# Substitutions in a nanobody against a CSD domain-containing protein

The target is a CSD domain-containing protein from Mucoromycota: MTTSTSTTGPIRKLGHVKFFNSTKGYGFIIPTEPLVETIIGQPSIEVFVHHSAILGGGFKSLAEGEMVEYDLIQGPKGMQAANVSGPEGKPVRGDPNAHRPYHHYRYQRYI

The starting nanobody, numbered sequentially along its chain: QVQLVESGGGLVQPGRSLRLSCAASGYIDSNSAWAWYRQAPGKQRELVASIYGSTDTYYADSVKGRFTISRDNGKNTVYLQMNSLKPEDTAVYYCNVPSKNYWGQGTQVTVSS

Computed backbone of the complex, before any changes:
Amino acid sequence: MTTSTSTTGPIRKLGHVKFFNSTKGYGFIIPTEPLVETIIGQPSIEVFVHHSAILGGGFKSLAEGEMVEYDLIQGPKGMQAANVSGPEGKPVRGDPNAHRPYHHYRYQRYI
Amino acid sequence: QVQLVESGGGLVQPGRSLRLSCAASGYIDSNSAWAWYRQAPGKQRELVASIYGSTDTYYADSVKGRFTISRDNGKNTVYLQMNSLKPEDTAVYYCNVPSKNYWGQGTQVTVSS
Repeated sequence: MTTSTSTTGPIRKLGHVKFFNSTKGYGFIIPTEPLVETIIGQPSIEVFVHHSAILGGGFKSLAEGEMVEYDLIQGPKGMQAANVSGPEGKPVRGDPNAHRPYHHYRYQRYI
Repeated sequence: QVQLVESGGGLVQPGRSLRLSCAASGYIDSNSAWAWYRQAPGKQRELVASIYGSTDTYYADSVKGRFTISRDNGKNTVYLQMNSLKPEDTAVYYCNVPSKNYWGQGTQVTVSS
């Protein structure tokens, strides 16, 4: 979207998903560029991601390790991700094993 | 603790190729991503390439079309094929498993005439 709050706004951030719990609907992203200067091997600051921040429709999840692109925003409890997509605006990969929070059953009806 | 060990670096002339390897001392989940970073003197480290699964890859714009990341899960190894090397590719190259914060010690690549 070119109608962001600024036409020269910050470049989108990239990160790898550390984990995402699809039942609880949240996880963390490891930024590819450290939020603060760190030495190689030091733990980096992780970025919180809620399922509602994931762009697209359907059941929203992220797979451990997938590359994502996001806006870094200041949330009430610290830094978090918004408008999460795959790189270059692609849909997120998602976790193919993710489940809906309630799974009633999958019966095939035979007549 | 899993250790990552890079190899394949060296001194080469511009336009030549190198292949980097990174072997893990233990199991790396096939769903975990691997990444290559590089850091030139006086610069911040930058992501060069990453791979999730067998074909889900990402490349920095500066290396697209010249570098190829691949993995061999059976050998716990990731590779970086670097073609058409330029002096600007001179850096220490590190492999990394981002979700586990595993890093190698780095391998030097120097491209100079």

None of these binders has been made or assayed; the structures and binding effects are all predictions.

Step 1. N31→R/P98→D/S99→N changes CDR1 and CDR3 together. N31 grazes the target's E64, P98 rests on its H16, and S99 lies against its K18 and hydrogen-bonds to E64. The substitutions greatly weaken predicted binding, so the starting design remains the parent sequence. The variant has no reliable pose from which to read contacts. Trading a rigid proline for a carboxylate may disturb CDR3, but the three effects cannot be separated.

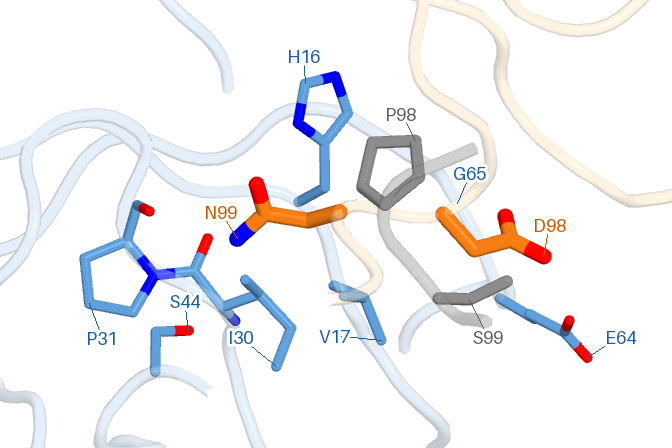
S99→N and P98→D laid onto the parent's pose, with old side chains gray, new ones orange, and target residues, including H16, I30 and E64, blue. The close-ups each come from a single predicted structure, whose polar contacts are dashed; the text follows the consensus of the predictions, so the two can differ.

Step 2. Y52→F removes the hydroxyl from a CDR2 ring that lies across the target's A63, G65, E66 and R93. Following this substitution, predicted binding is enhanced, and F52 enters the parent sequence. The ring keeps the same neighbours, and the binder's S50 now nestles against the target's H16. The ring probably does the useful work here, while the hydroxyl may cost something to strip of water.

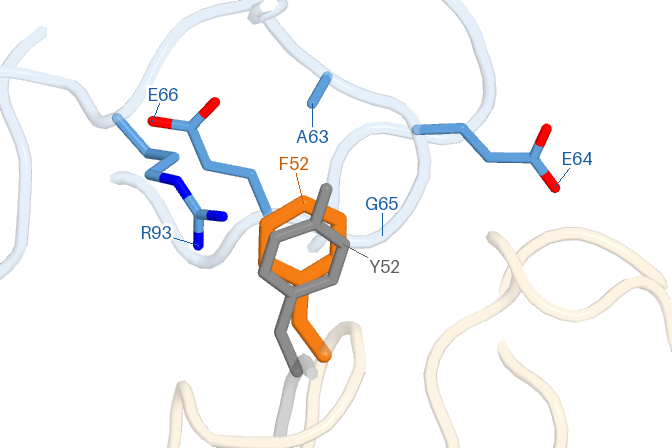
Y52→F beside target residues A63, G65, E66 and R93.

Step 3. A33→V enlarges a CDR1 residue that sits against the target's G65. The binder with valine is a far weaker predicted hit than the parent sequence and is dropped. It cannot be placed on the target with confidence. Glycine lets a partner come right up to its backbone, so there is probably room for a methyl group but little for a branched side chain.

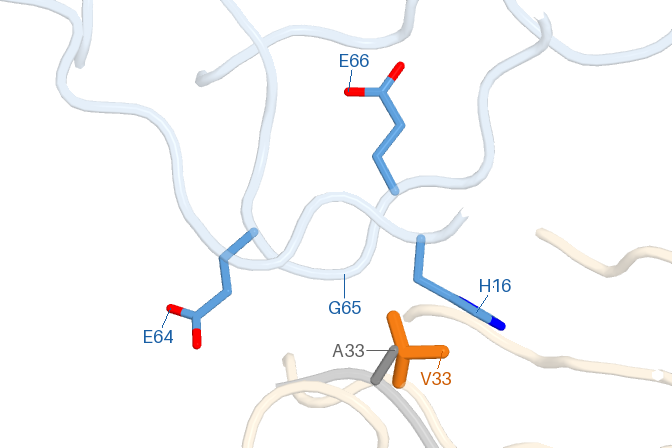
A33→V near the target's H16, E64, G65 and E66.

Step 4. Y58→M/N101→Y replaces a CDR2 ring that covers the target's L14, M67 and P87, and a CDR3 amide that hydrogen-bonds to its G41 backbone. The pair weakens modelled binding and is not kept. M58 covers the same patch, while Y101 leaves G41 to touch the target's I30 and P43 and hydrogen-bond to its E46. Elsewhere, the binder's R45 loses target P34, and S50 loses its hydrogen bond to target H16. The new contacts may come at the price of shifting the rest of the interface.

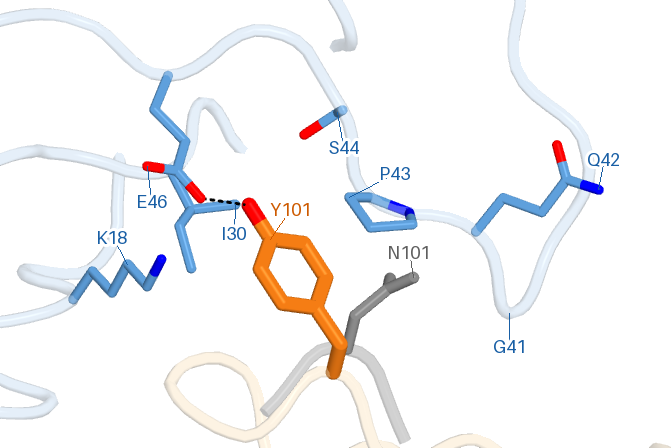
N101→Y among target residues I30, G41, P43 and E46.

Step 5. S99→Y/N101→F puts two rings into CDR3, where S99 meets the target's K18 and E64 and N101 bonds to its G41 backbone. Following these substitutions, computed binding is sharply reduced, and the parent sequence stands. No dependable pose emerges. Phenylalanine cannot replace the asparagine's hydrogen bond, and the added bulk may crowd the loop, though neither change is tried alone.

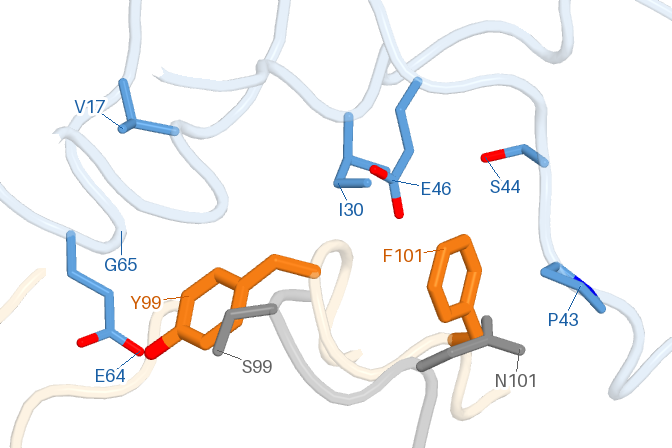
S99→Y and N101→F with the target's I30, P43, E46 and E64.

Step 6. A33→T/Y58→F/P98→L alters all three CDRs, at residues that respectively touch the target's G65, its L14, M67 and P87 patch, and its H16. This binder is predicted to be a much weaker hit than the parent sequence and is set aside. Its placement is uncertain. Branching at position 33 and loss of the proline both recall earlier setbacks, but the effect of F58 is hidden among them.

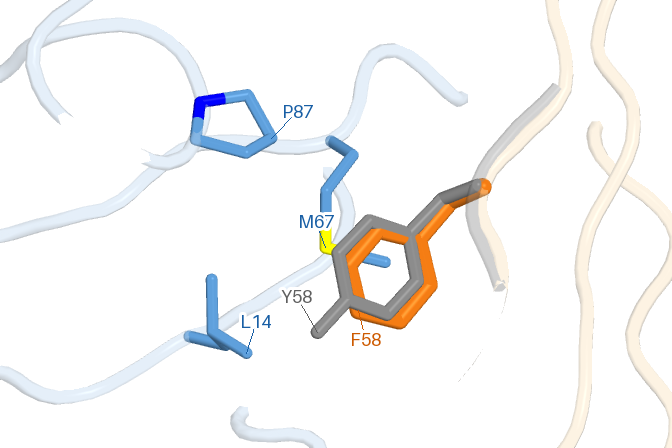
Y58→F laid onto the parent's pose, beside target residues L14, M67 and P87.

Step 7. S50→Q lengthens the CDR2 residue that touches and hydrogen-bonds to the target's H16. This single substitution greatly weakens predicted binding, so serine stays. The model finds no convincing bound arrangement. Glutamine can also form hydrogen bonds, which suggests that the trouble is size and reach: a short hydroxyl meets the histidine where a longer amide may overshoot.

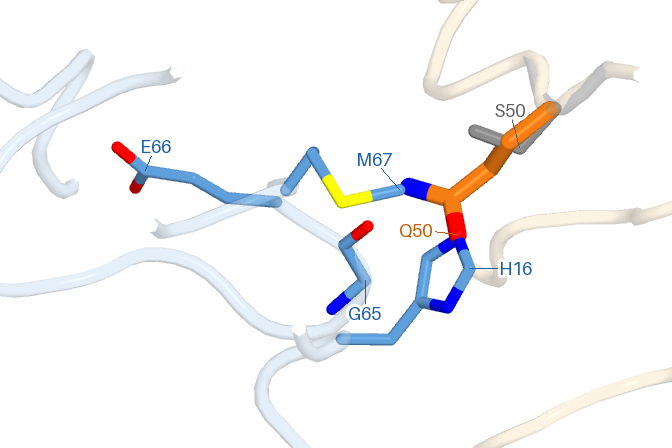
S50→Q laid onto the parent's pose, near the target's H16, G65, E66 and M67.

Step 8. D29→S/S54→G/S99→A changes D29 in CDR1 and S54 in CDR2, neither in lasting contact with the target, along with the CDR3 serine that meets target K18 and E64. Following these substitutions, modelled binding is enhanced, and all three join the parent sequence. A99 gives up the hydrogen bond and only brushes K18 and E64, while G54 grazes target R93. The binder's G53 backbone now hydrogen-bonds to R93, and its Y37 to the backbone of target T32. F52 shifts from the target's A63 and G65 toward M67, and S50 sits less snugly on H16. Glycine may let CDR2 settle against R93, though no single change can be credited. The hydrogen bond at position 99 appears dispensable in this setting.

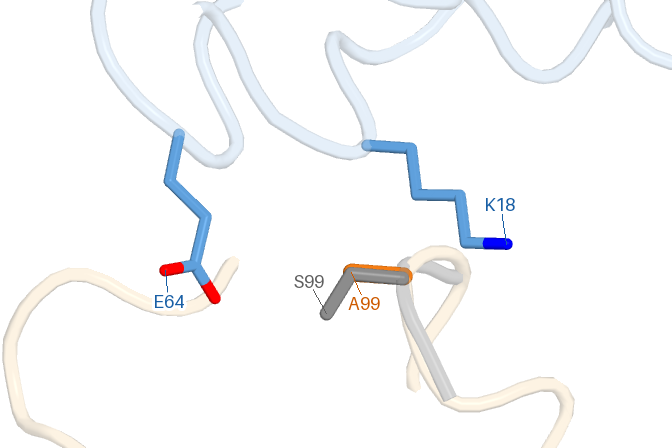
S99→A next to target residues K18 and E64.

Step 9. S32→T/G53→R replaces a CDR1 serine that skims the target's E64 and the CDR2 glycine whose backbone bonds to its R93. The resulting binder is a stronger predicted hit and becomes the parent sequence. The binder's T32 both presses against E64 and hydrogen-bonds to it, whereas R53 loses the backbone bond and only brushes the target's A63, G94, D95 and P96. F52 returns from M67 to A63 and G65, framework L47 reaches target H16, and Y37 loses its hydrogen bond. Threonine looks the likelier contributor, perhaps because branching holds its hydroxyl toward the carboxylate, but it is not tested alone.

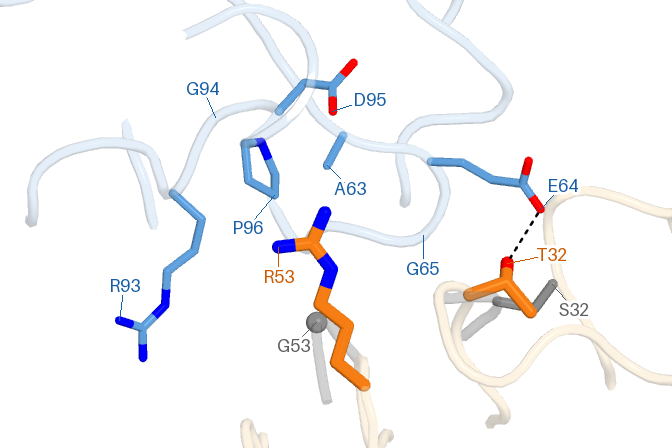
G53→R and S32→T with the target's A63, E64 and R93 through P96.

Step 10. F52→L/R53→Y exchanges the ring lying on the target's A63, G65, E66 and R93, and the arginine that skims its G94 to P96 loop. The pair has essentially no effect on predicted binding, and the parent sequence is retained. L52 keeps only G65 and E66, while Y53 takes up contact with R93. The tyrosine may make up for what the smaller leucine gives away.

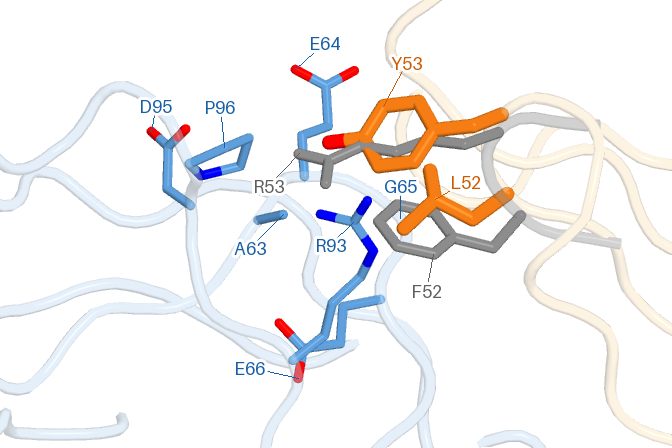
F52→L and R53→Y beside target residues A63, G65, E66 and R93.

Step 11. F52→P replaces that same ring, which spans the target's A63, G65, E66 and R93, with proline. Following the substitution, computed binding is greatly reduced, and F52 stays. No trustworthy pose remains. Proline lacks the ring's reach and restricts the backbone, so it probably both uncovers this surface and distorts CDR2.

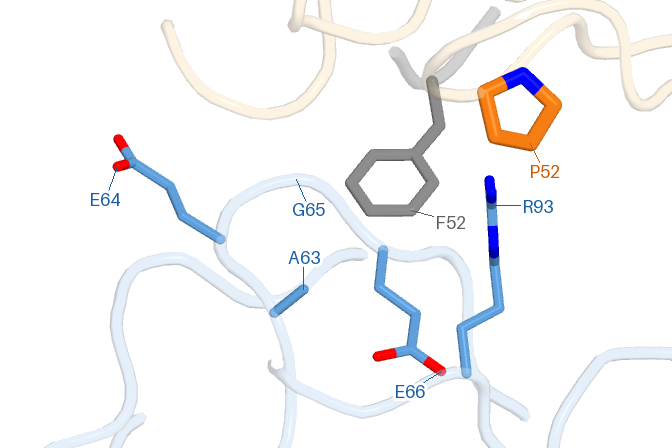
F52→P near the target's A63 through E66 and R93.

Step 12. S50→Y/F52→H changes the serine bonded to the target's H16 and the ring over its A63, G65, E66 and R93. This binder is a far weaker hit than the parent sequence in the prediction and is discarded. Y50 touches the target's H16, G65 and M67, hydrogen-bonding to the backbone of the last two. H52 bonds to the backbone of target E64 but loses A63 and R93. Around H16, the binder's Y37 gains a hydrogen bond and L47 loses contact. The contacts alone do not explain so large a loss, though bulk at position 50 is again a suspect.

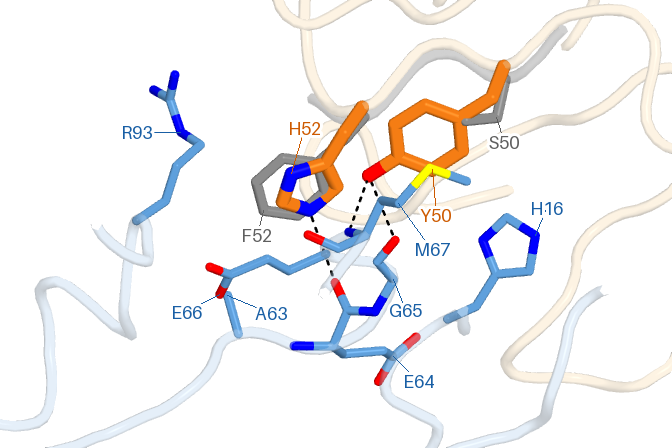
F52→H and S50→Y with target residues H16, E64, G65, E66 and M67.

Step 13. F52→Y/R53→G/D56→T restores two starting residues, at the ring over target G65 and E66 and at the loosely engaged arginine, and removes D56's salt bridge to target R93. Together they leave predicted binding about the same, and the parent sequence is unchanged. Y52 lies on the target's G65, E66 and M67, and both T56 and the G53 backbone hydrogen-bond to R93. The binder's A33 gains target H16, while its D61 comes near the like-charged target E88. Neutral hydrogen bonds may be standing in for the salt bridge.

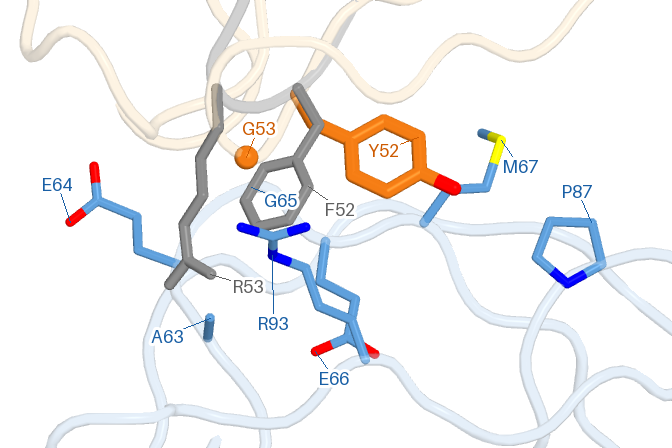
F52→Y and R53→G beside the target's G65, E66, M67 and R93.

Step 14. A33→T, now on its own, changes the methyl group facing the target's G65. Following this substitution, modelled binding is reduced, so alanine is kept. T33 still touches G65 and even hydrogen-bonds to its backbone. As with valine, a branched side chain seems to fit poorly, and the new bond apparently does not repay the cost.

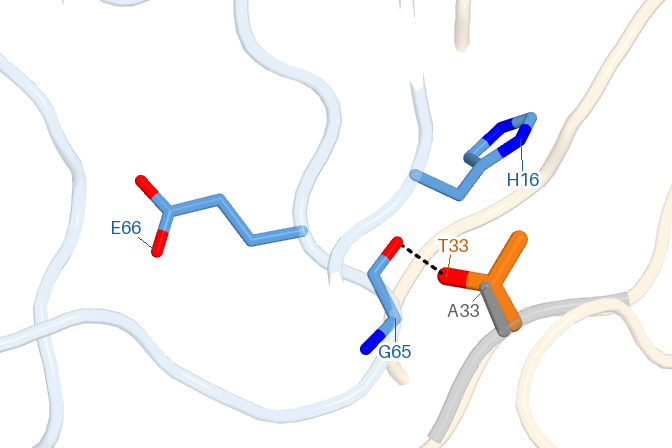
A33→T near target residues H16, G65 and E66.

Step 15. Y58→W enlarges the ring on the target's L14, M67 and P87. The binder with tryptophan is predicted to be a comparable hit to the parent sequence, which keeps tyrosine. W58 covers the same residues, and framework Q44 picks up contact with target E37. This hydrophobic patch seems open enough to accept a larger ring without rewarding it.

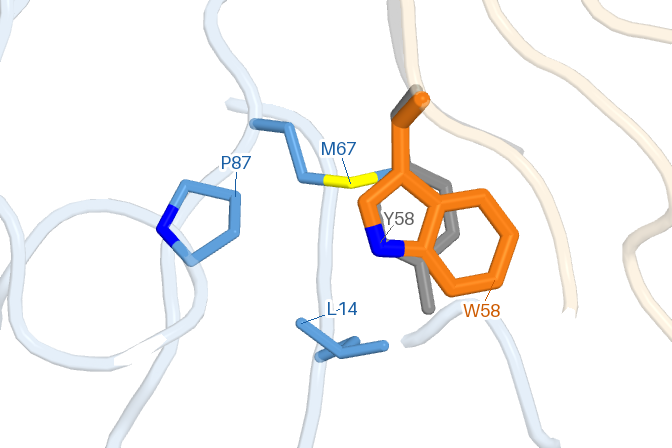
Y58→W against the target's L14, M67 and P87.

Step 16. T32→V/S50→R removes two binder hydroxyls, which hydrogen-bond to the target's E64 and H16 respectively. The pair severely weakens predicted binding and is not carried forward. There is no reliable pose to inspect. Valine keeps threonine's shape but cannot make its bond, and arginine is another large residue at position 50, so either or both could be responsible.

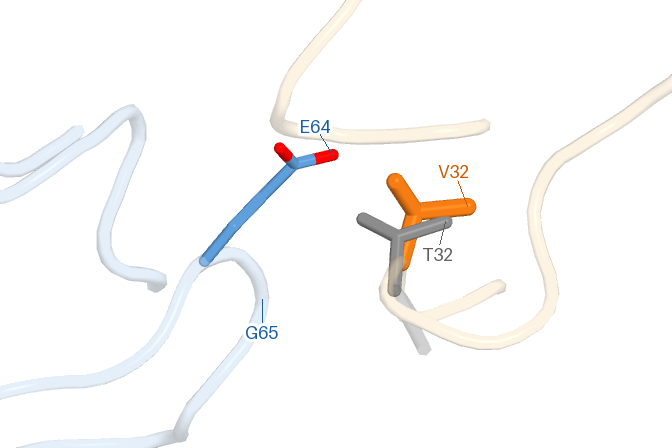
The binder's T32→V laid onto the parent's pose, beside target residues E64 and G65.

Step 17. R53→Q removes the charge from a side chain that only grazes the target's A63, G94, D95 and P96. Following this substitution, computed binding is practically unaltered, and the parent sequence keeps arginine. Q53 makes no persistent contact, and framework Q44 again touches target E37. The arginine's charge thus seems to add little, which fits the binder's T32 being the more useful change in step 9.

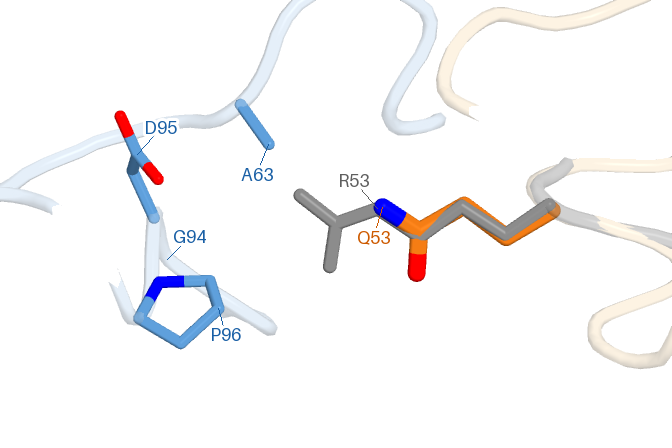
R53→Q near the target's A63, G94, D95 and P96.

Step 18. N31→K/F52→I/R53→K replaces an asparagine that skims target E64, the ring on the target's A63, G65, E66 and R93, and the arginine beside its G94 to P96 loop. This binder is a much weaker predicted hit than the parent sequence and is dropped. K31 still just reaches E64, I52 holds only G65, and K53 brings a positive charge close to R93. Lost packing and charge repulsion plausibly add together.

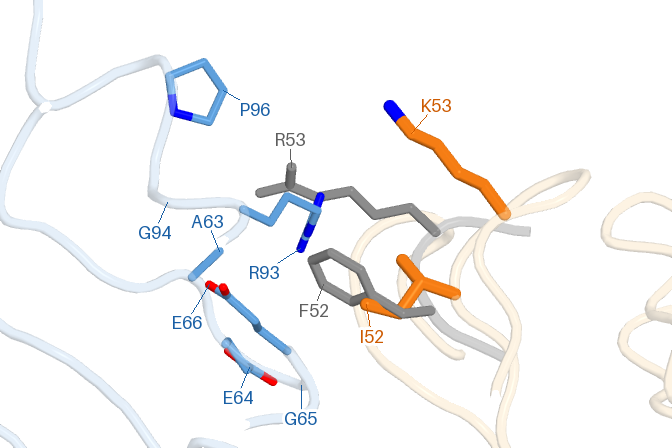
F52→I and R53→K with target residues A63, G65, E66 and R93.

The best design is the parent sequence from step 9, carrying D29→S/S32→T/Y52→F/G53→R/S54→G/S99→A. It is predicted to bind far better than the start, with a confidently modelled interface.

Its sequence: QVQLVESGGGLVQPGRSLRLSCAASGYISSNTAWAWYRQAPGKQRELVASIFRGTDTYYADSVKGRFTISRDNGKNTVYLQMNSLKPEDTAVYYCNVPAKNYWGQGTQVTVSS

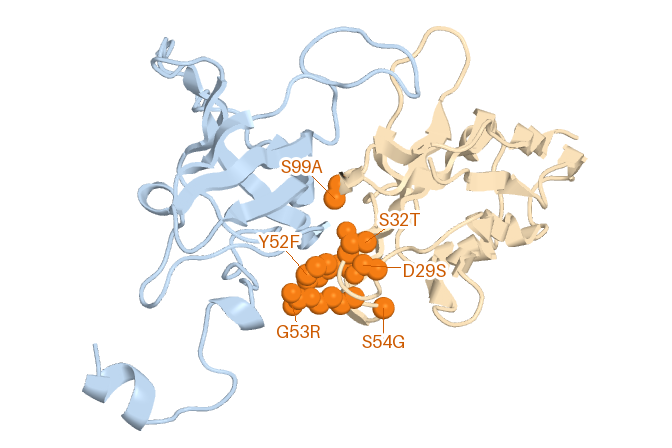
The final complex, with the target pale blue, the binder pale orange and the side chains that differ from the start as orange spheres.

The predictions favor a binder that fits closely around the target's H16 and its A63 to M67 stretch. That means small residues at binder positions 33 and 50, alanine against G65 and serine bonded to H16, and probably a threonine at 32 to engage E64. Position 52 favors phenylalanine, although leucine and tyrosine keep pace when their neighbours change too. Position 58 accepts tyrosine or tryptophan over the target's L14, M67 and P87. Target R93 appears content with an acid or neutral hydrogen-bond partners, and binder position 53 tolerates several side chains.

In CDR3, the favored design keeps P98 on target H16, a small residue at 99 and N101 bonded to the target's G41 backbone. Its framework contributes as well, with Y37 and L47 on target T32, and R45, Y94 and W103 around target I40. The predictions disfavor branching at 33, long or bulky residues at 50 and proline at 52. Less certainly, since these changes come in combinations, they disfavor replacing P98, adding rings at 99 and 101, and placing lysine near target R93. An extra hydrogen bond does not seem to make up for a side chain that fits poorly.